# A nanobody against a DUF4157 domain: side chains at the interface

The site on this DUF4157 domain-containing protein from Burkholderiaceae poses a mixed chemical problem. A binder has to cover greasy, aromatic surfaces while satisfying exposed backbone and a polar patch of histidine and glutamate. Every structure here, and every effect on binding, is computed rather than measured.

Target: MKIRIHSIWRVVPVPVIVVRRLPGRVVGISLGPLVLVRHGYHDDWPTLVHELEHCKQFWRGGAVIHLVRYLADPKYRLRTEIEAYRAELAACPPAERKGRLYDSADALAFGYGLGVDARACRRLLRVPG

Starting nanobody: QVQLQESGGGLVQAGGSLRLSCAASGTIFSIYTAGWYRQAPGKERELVASITPDGSTNYADSVKGRFTISRDNAKNTVYLQMNSLKPEDTAVYYCAVALSLPFSRLPAPEYWGQGTQVTVSS

The two are predicted to dock like this:
């Protein structure tokens, strides 16, 4: 187990804990102010940016209040995941961005139970320019 | 290691119904999001429907109102009831699962079945 320190807003430290195993094939998880990331993905900057965006949301959303809203409100959950995926895509090298957009949209449509199909998810995740 | 076995495919006339089943083994199915994809010859695979552990569903626009996804966690099985079938629904249907954890980055579906053919004649 390794610990790395990243920052959000250039000044707030975020512990990123590199672990050998996470449940299933989960590659990263945000636990409020900290991140767990699977070994082998800890150098994948777009994936880290996704989780760091959830850390920003934790603080901006009132910490515990954010966590409760995420679990209880599907519309809030959809919005927060869209923000995290958009941040991930913006951090993605241009040559890889189209492929990651399609994979992210599919994951968003498949996995969150939010009533938005993959085509709609691609439109929601499209990064301007 | 998760294994998925689809069943229930076959030939049916347009307007007919089929029910697909997918039995999962090798994991705690109740914590997985499960779903169905389909792929017609020469076309890209597309998401048809998915269902989360808590029962929330998602459907492709082309099947809304005609298809219903459901799950039986006691039997580790996900079902796709397909009504009012059209020739354009002809495809190989694949069961897929991904682990659903709060606050996680969800991967693309982790495990896939071998597929079951659905053919809708006009």
């Amino acid at each position: 187990m390794k610990i790395r320190i990243h920052s959000i807003w250039r000044v707030v430290p975020v512990p990123v804990i590199v672990v050998r195993r996470l449940p299933g094939r989960v590659v990263g998880i945000s636990l409020g102010p900290l991140v767990l990331v699977r070994h082998g993905y800890h150098d994948d900057w777009p994936t880290l940016v996704h989780e760091l965006e959830h850390c920003k949301q934790f603080w901006r959303g009132g910490a515990v209040i954010h966590l409760v809203r995420y679990l209880a409100d599907p519309k809030y959950r959809l919005r927060t995941e869209i923000e995290a995926y958009r941040a991930e895509l913006a951090a993605c090298p241009p040559a890889e961005r189209k492929g990651r957009l399609y994979d992210s949209a599919d994951a968003l449509a498949f996995g969150y139970g939010l009533g938005v199909d993959a085509r709609a998810c691609r439109r929601l995740l499209r990064v301007p320019g | 290691q998760v294994q998925l076995q689809e069943s229930g495919g076959g030939l049916v006339q347009a307007g007919g119904s089929l029910r697909l089943s997918c039995a999962a083994s090798g994991t705690i199915f109740s914590i997985y999001t499960a779903g169905w994809y389909r792929q017609a010859p020469g076309k890209e695979r597309e998401l048809v429907a998915s269902i989360t552990p808590d029962g929330s569903t998602n459907y492709a626009d082309s099947v809304k109102g005609r298809f219903t996804i459901s799950r039986d966690n006691a039997k580790n099985t996900v079902y796709l009831q397909m009504n009012s079938l059209k020739p354009e629904d002809t495809a190989v249907y694949y069961c897929a699962v991904a682990l659903s954890l709060p606050f996680s980055r969800l991967p693309a579906p982790e495990y896939w079945g071998q597929g079951t053919q659905v053919t809708v004649s006009s």

Numbering runs sequentially along each chain, not by an antibody scheme. At the outset, the binder's CDR3 lies along the target's strand at Gly28 to Ser30, while its framework and CDR2 gather around target Phe110 and the following loop. Each round makes swaps in the parent sequence, the best nanobody so far.

## The CDR3 loop

Against the parent sequence, A98W/F103V/P107K is predicted to bind far worse. Binder Ala98 had rested on target Phe110, and binder Phe103 on target Leu67, Tyr70 and Leu71, while Pro107 only grazed the surface. The variant finds no reliable placement, so we cannot tell which swap is responsible.

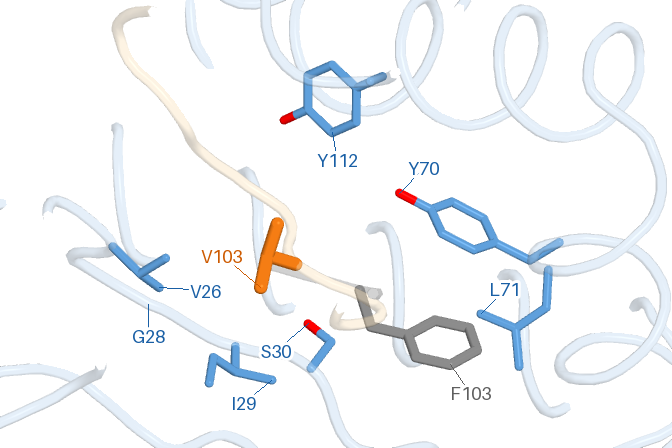
F103V near target Ser30, Tyr70 and Leu71, with the old side chain gray, the new one orange and target residues blue. Dashes in these pictures mark polar contacts in a single prediction; some don't hold up in repeat predictions, and the text doesn't count them.

F103L/E110D is expected to be about as good a binder as the parent sequence, which stays in place. Leu103 keeps the backbone hydrogen bond to target Ser30 and trades target Leu67 and Leu71 for His54, still touching Tyr70. Asp110 reproduces the glutamate's contacts with target Gly24 and Arg25. Both swaps broadly conserve the chemistry, which may explain the tie.

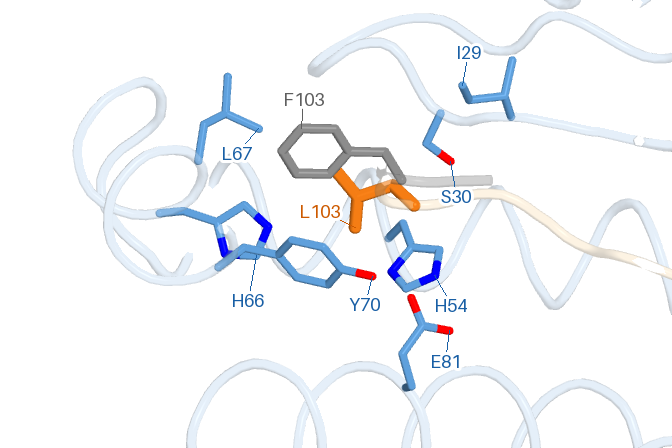
F103L with target Ser30, His54, Leu67 and Tyr70.

With R105G, modelled binding drops. Binder Arg105 had formed a salt bridge with target Glu88 and lain against Val27, His50 and Tyr85. Glycine keeps only the backbone hydrogen bonds, so the arginine's reach and charge appear useful despite the like charge of target Arg100 nearby.

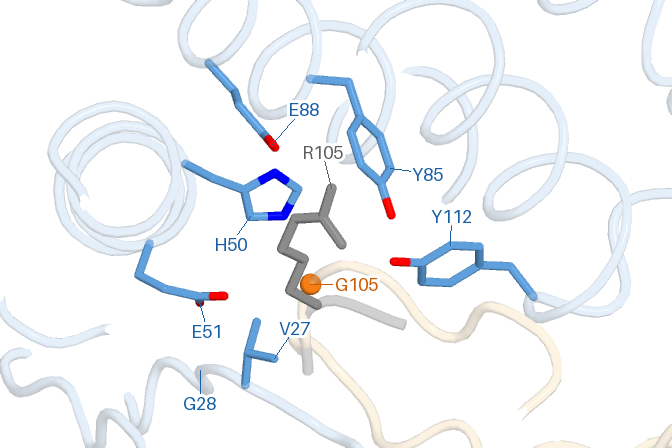
R105G with target His50, Glu51, Tyr85 and Glu88.

## CDR2 and CDR3 together

N58S/R105A is predicted to leave the nanobody binding less tightly. Ser58 loses the asparagine's hydrogen bonds to the backbone of target Ala109 and Val116. Ala105 still touches target His50 but cannot pair with Glu88. Given the glycine result, losing arginine could be explanation enough.

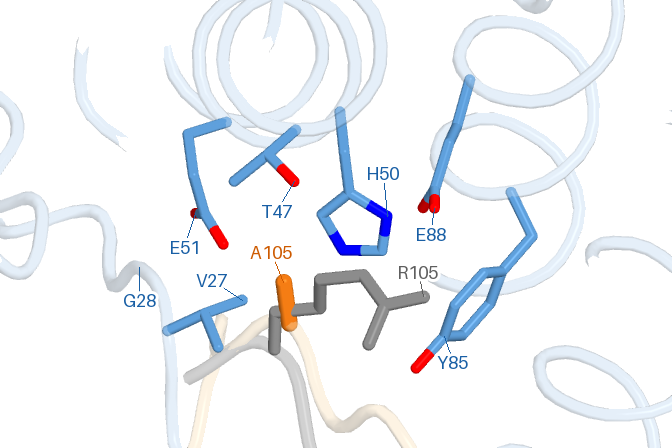
R105A with target His50, Tyr85 and Glu88.

Computationally, N58L/P102I compares very poorly with the parent sequence. It removes the same asparagine along with the binder proline that sat on target Leu71, and no credible complex emerges. A change in CDR3 shape is conceivable, but there are no contacts to check.

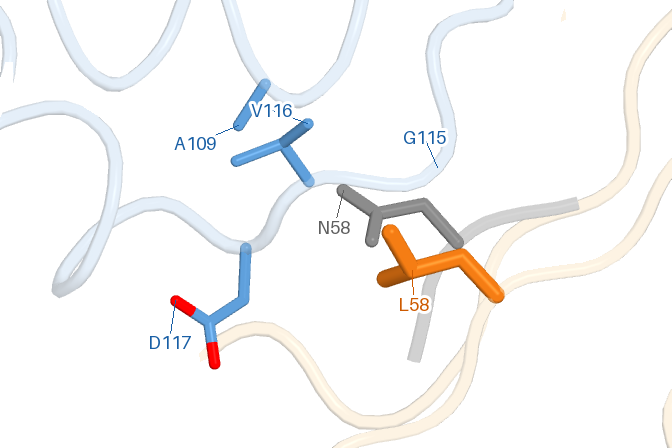
N58L with target Ala109, Gly115, Val116 and Asp117.

N58V/S104A is predicted to bind better and becomes the parent sequence. Val58 gives up the asparagine's hydrogen bonds but lies against target Gly113, Gly115 and Asp117. Ala104 stays on target Val26, losing contact with Ile29 and Tyr112. Compact nonpolar groups may suit both places, though the swaps share the credit.

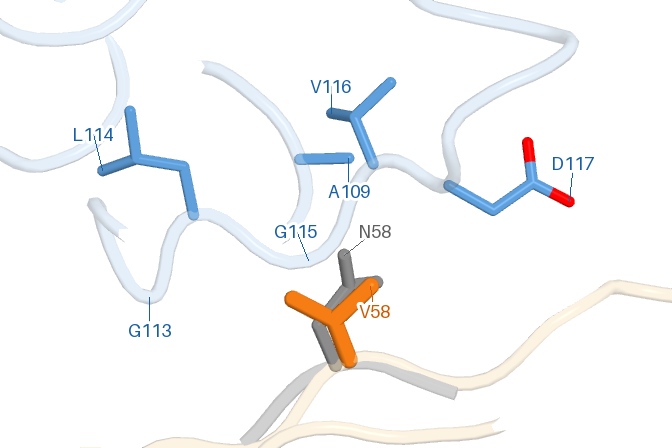
N58V with target Gly113, Gly115 and Asp117.

S50R/F103M/P107F is modelled as a much weaker binder, and its position on the target is unresolved. Binder Ser50 had hydrogen-bonded to the backbone of target Phe110, where arginine may be too bulky. Losing the ring at binder 103, or the proline that touched target Arg25, could matter as well.

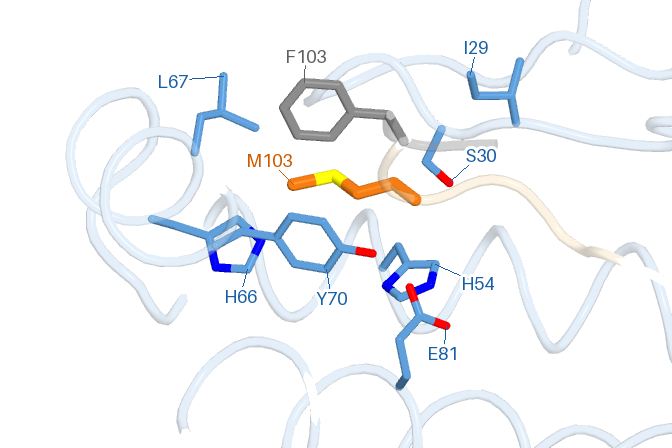
F103M with target Ser30, His54, Leu67 and Tyr70.

For T57V/V58S/P109F, computed binding falls. Ser58 merely brushes target Val116, abandoning the valine's packing, and binder Phe109 loses the proline's seat on target Phe110. Val57 makes no lasting contact where threonine had made little. The lost packing is a plausible cause, though it cannot be pinned on one swap.

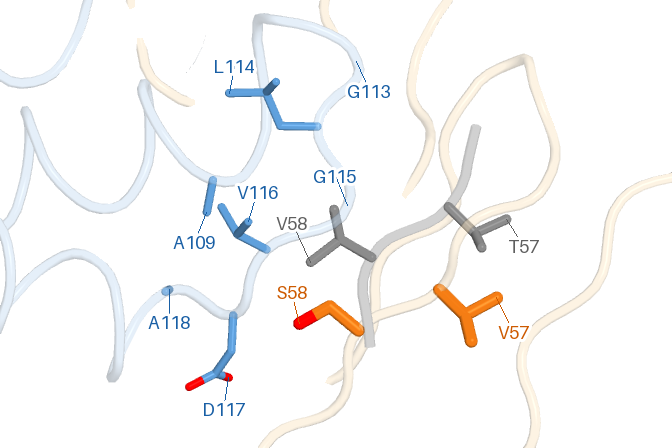
T57V/V58S with target Gly113, Gly115, Val116 and Asp117.

I28F/S56G/L106S is expected to tighten binding, and all three swaps carry forward. Binder position 28 stays clear of the target, Gly56 eases away from target Gly113, and Ser106 gives up the leucine's packing on target Gly111 and Tyr112. Those changes hardly explain a gain. However, binder Thr57 now pairs backbones with target Gly115, and binder Thr52 and Leu101 meet target Tyr112 and Ile29 respectively, so smaller side chains may let the loops settle.

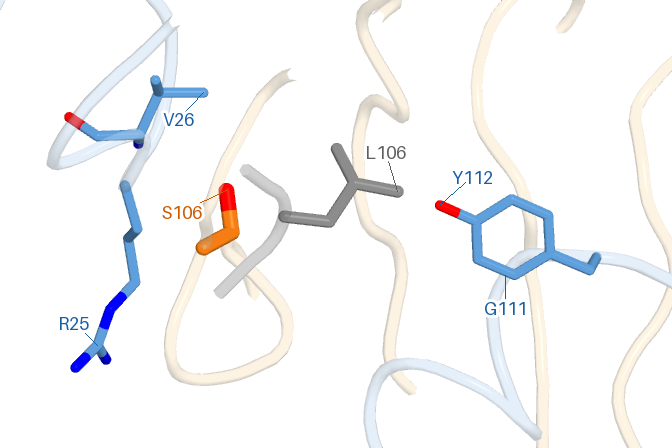
L106S with target Arg25, Val26, Gly111 and Tyr112.

## Around target Phe110 and Tyr70

In the calculations, T33D/Y59F/F103S fares far worse than the parent sequence. Ser103 loses the backbone bond to target Ser30 and the ring's packing on His54, His66, Leu67 and Tyr70. Binder Asp33 puts a charge against target Phe110, where threonine had sat, while position 59 still only skims target Asp117. Both the vacated hydrophobic surface and the new charge could be costly.

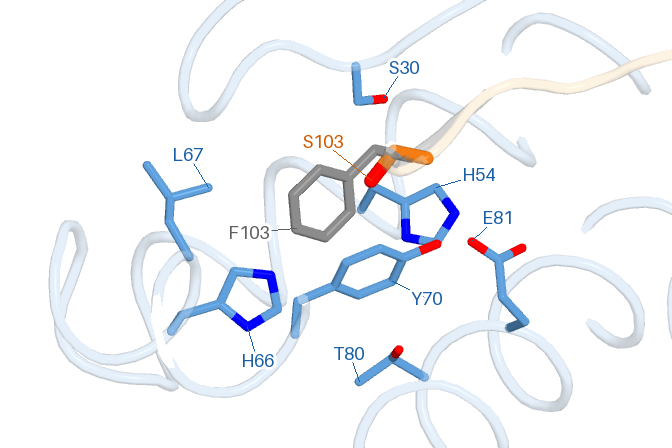
F103S with target Ser30, His66, Leu67 and Tyr70.

S50N is expected to bind worse. Asparagine still touches target Phe110 but loses serine's hydrogen bond to its backbone, and binder Tyr37 and Leu47 let go of target Asp106 and Ala109 respectively. This spot seems to have room only for a small side chain, which also fits the arginine variant.

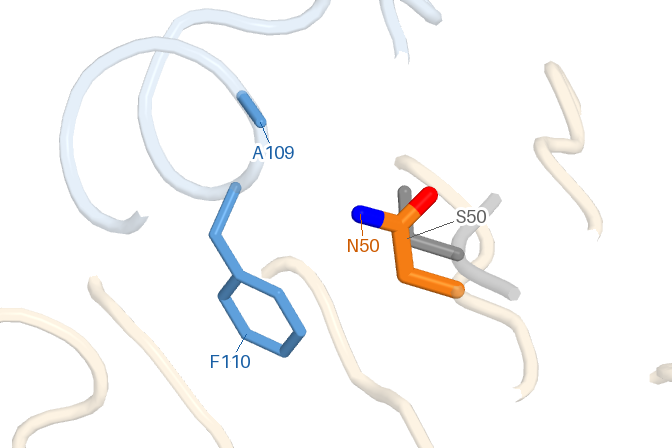
S50N with target Ala109 and Phe110.

S100T/F103W is predicted to be the stronger binder and takes over as the parent sequence. Trp103 keeps the backbone bond to target Ser30, covers Leu67, Tyr70 and Leu71, and adds a hydrogen bond to the backbone of Leu67. An indole offers both a broad face and an NH donor, which phenylalanine lacks. Thr100, like the serine, only grazes target Gly111, so tryptophan is the likelier contributor, though it is not tested alone.

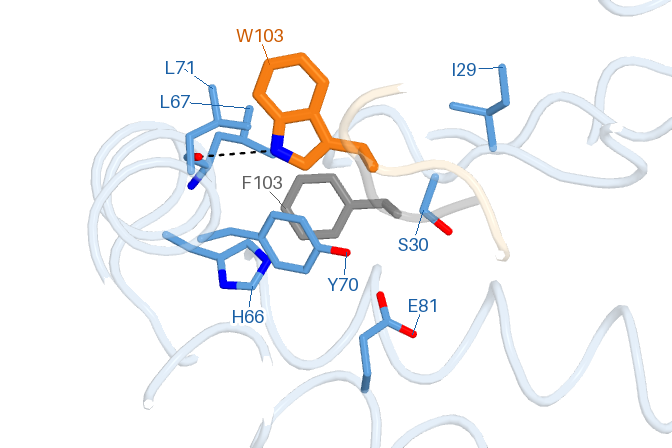
F103W with target Ser30, Leu67, Tyr70 and Leu71.

## The return stretch of CDR3

With E110V, predicted binding declines. Valine still touches target Arg25 but loses Gly24, and binder Trp103 drops its bond to target Leu67. Since aspartate was tolerated earlier, a negative charge near Arg25 may help, although no salt bridge is seen.

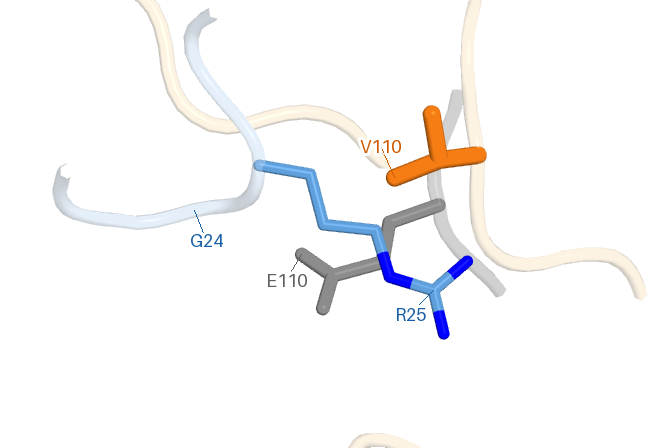
E110V with target Gly24 and Arg25.

With A108P, the nanobody is predicted to bind more tightly, and the swap joins the parent sequence. Alanine and proline both just brush target Arg25, so contacts do not explain the gain. Sitting between binder Pro107 and Pro109, the new proline may stiffen the loop in its bound shape.

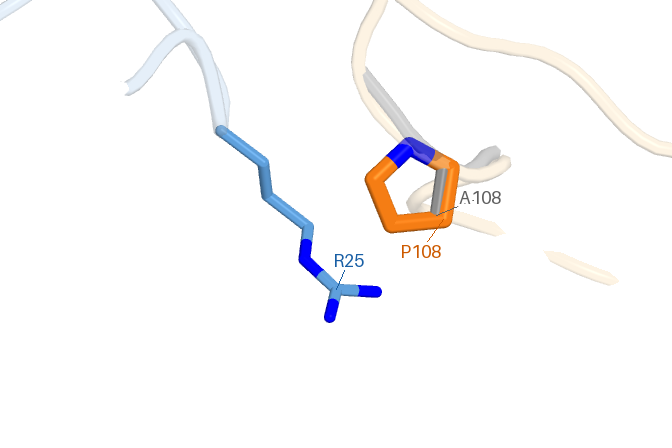
A108P beside target Arg25.

R105S is computed to bind far less favorably than the parent sequence. Serine finds hydrogen bonds to target His50 and Glu81, but gives up the Glu88 salt bridge, the packing on His50 and Tyr85, and the backbone bond to Gly28. As with glycine and alanine, a short side chain seems unable to do arginine's job.

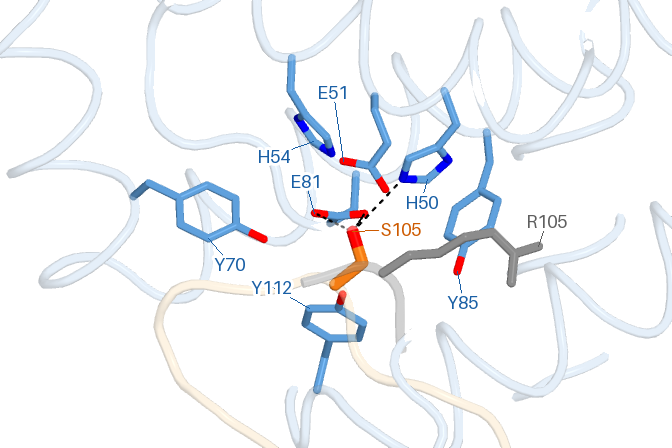
R105S with target His50, Glu81 and Tyr85.

## The assembled interface

The best design carries I28F/S56G/N58V/S100T/F103W/S104A/L106S/A108P. It is predicted to bind far better than the starting nanobody, with a confidently modelled interface.

Final nanobody: QVQLQESGGGLVQAGGSLRLSCAASGTFFSIYTAGWYRQAPGKERELVASITPDGGTVYADSVKGRFTISRDNAKNTVYLQMNSLKPEDTAVYYCAVALTLPWARSPPPEYWGQGTQVTVSS

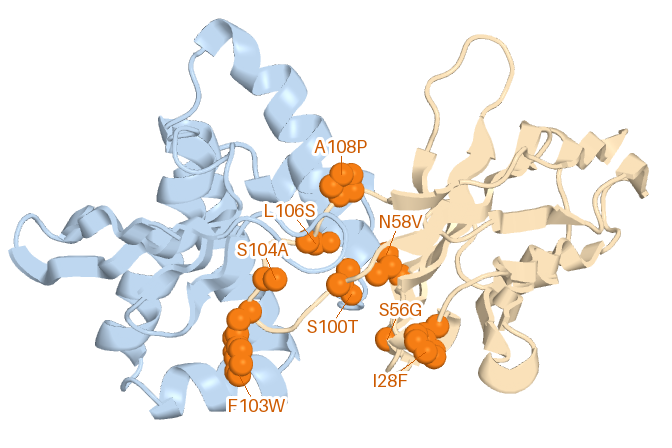
The final complex, with the target pale blue, the binder pale orange and side chains that differ from the start as orange spheres.

The predictions favor a CDR3 that pairs its backbone with target Gly28 and Ser30 and presents two anchors. One is arginine at binder 105, reaching target Glu88. The other is a large hydrophobic residue at binder 103, against target Leu67, Tyr70 and Leu71. Tryptophan appears in the best design and leucine is tolerated, while the methionine variant fares badly alongside other swaps.

Around target Phe110, the models favor keeping binder Ser50 and its neighbors Thr33, Tyr37, Leu47, Ala98 and Pro109. They also prefer an acidic residue at binder 110 and proline at 108. Valine at 58 and small residues at 56, 104 and 106 are supported only in combination. The clearest things to avoid are shortening binder Arg105, enlarging Ser50 and replacing the acid at 110 with a hydrophobe.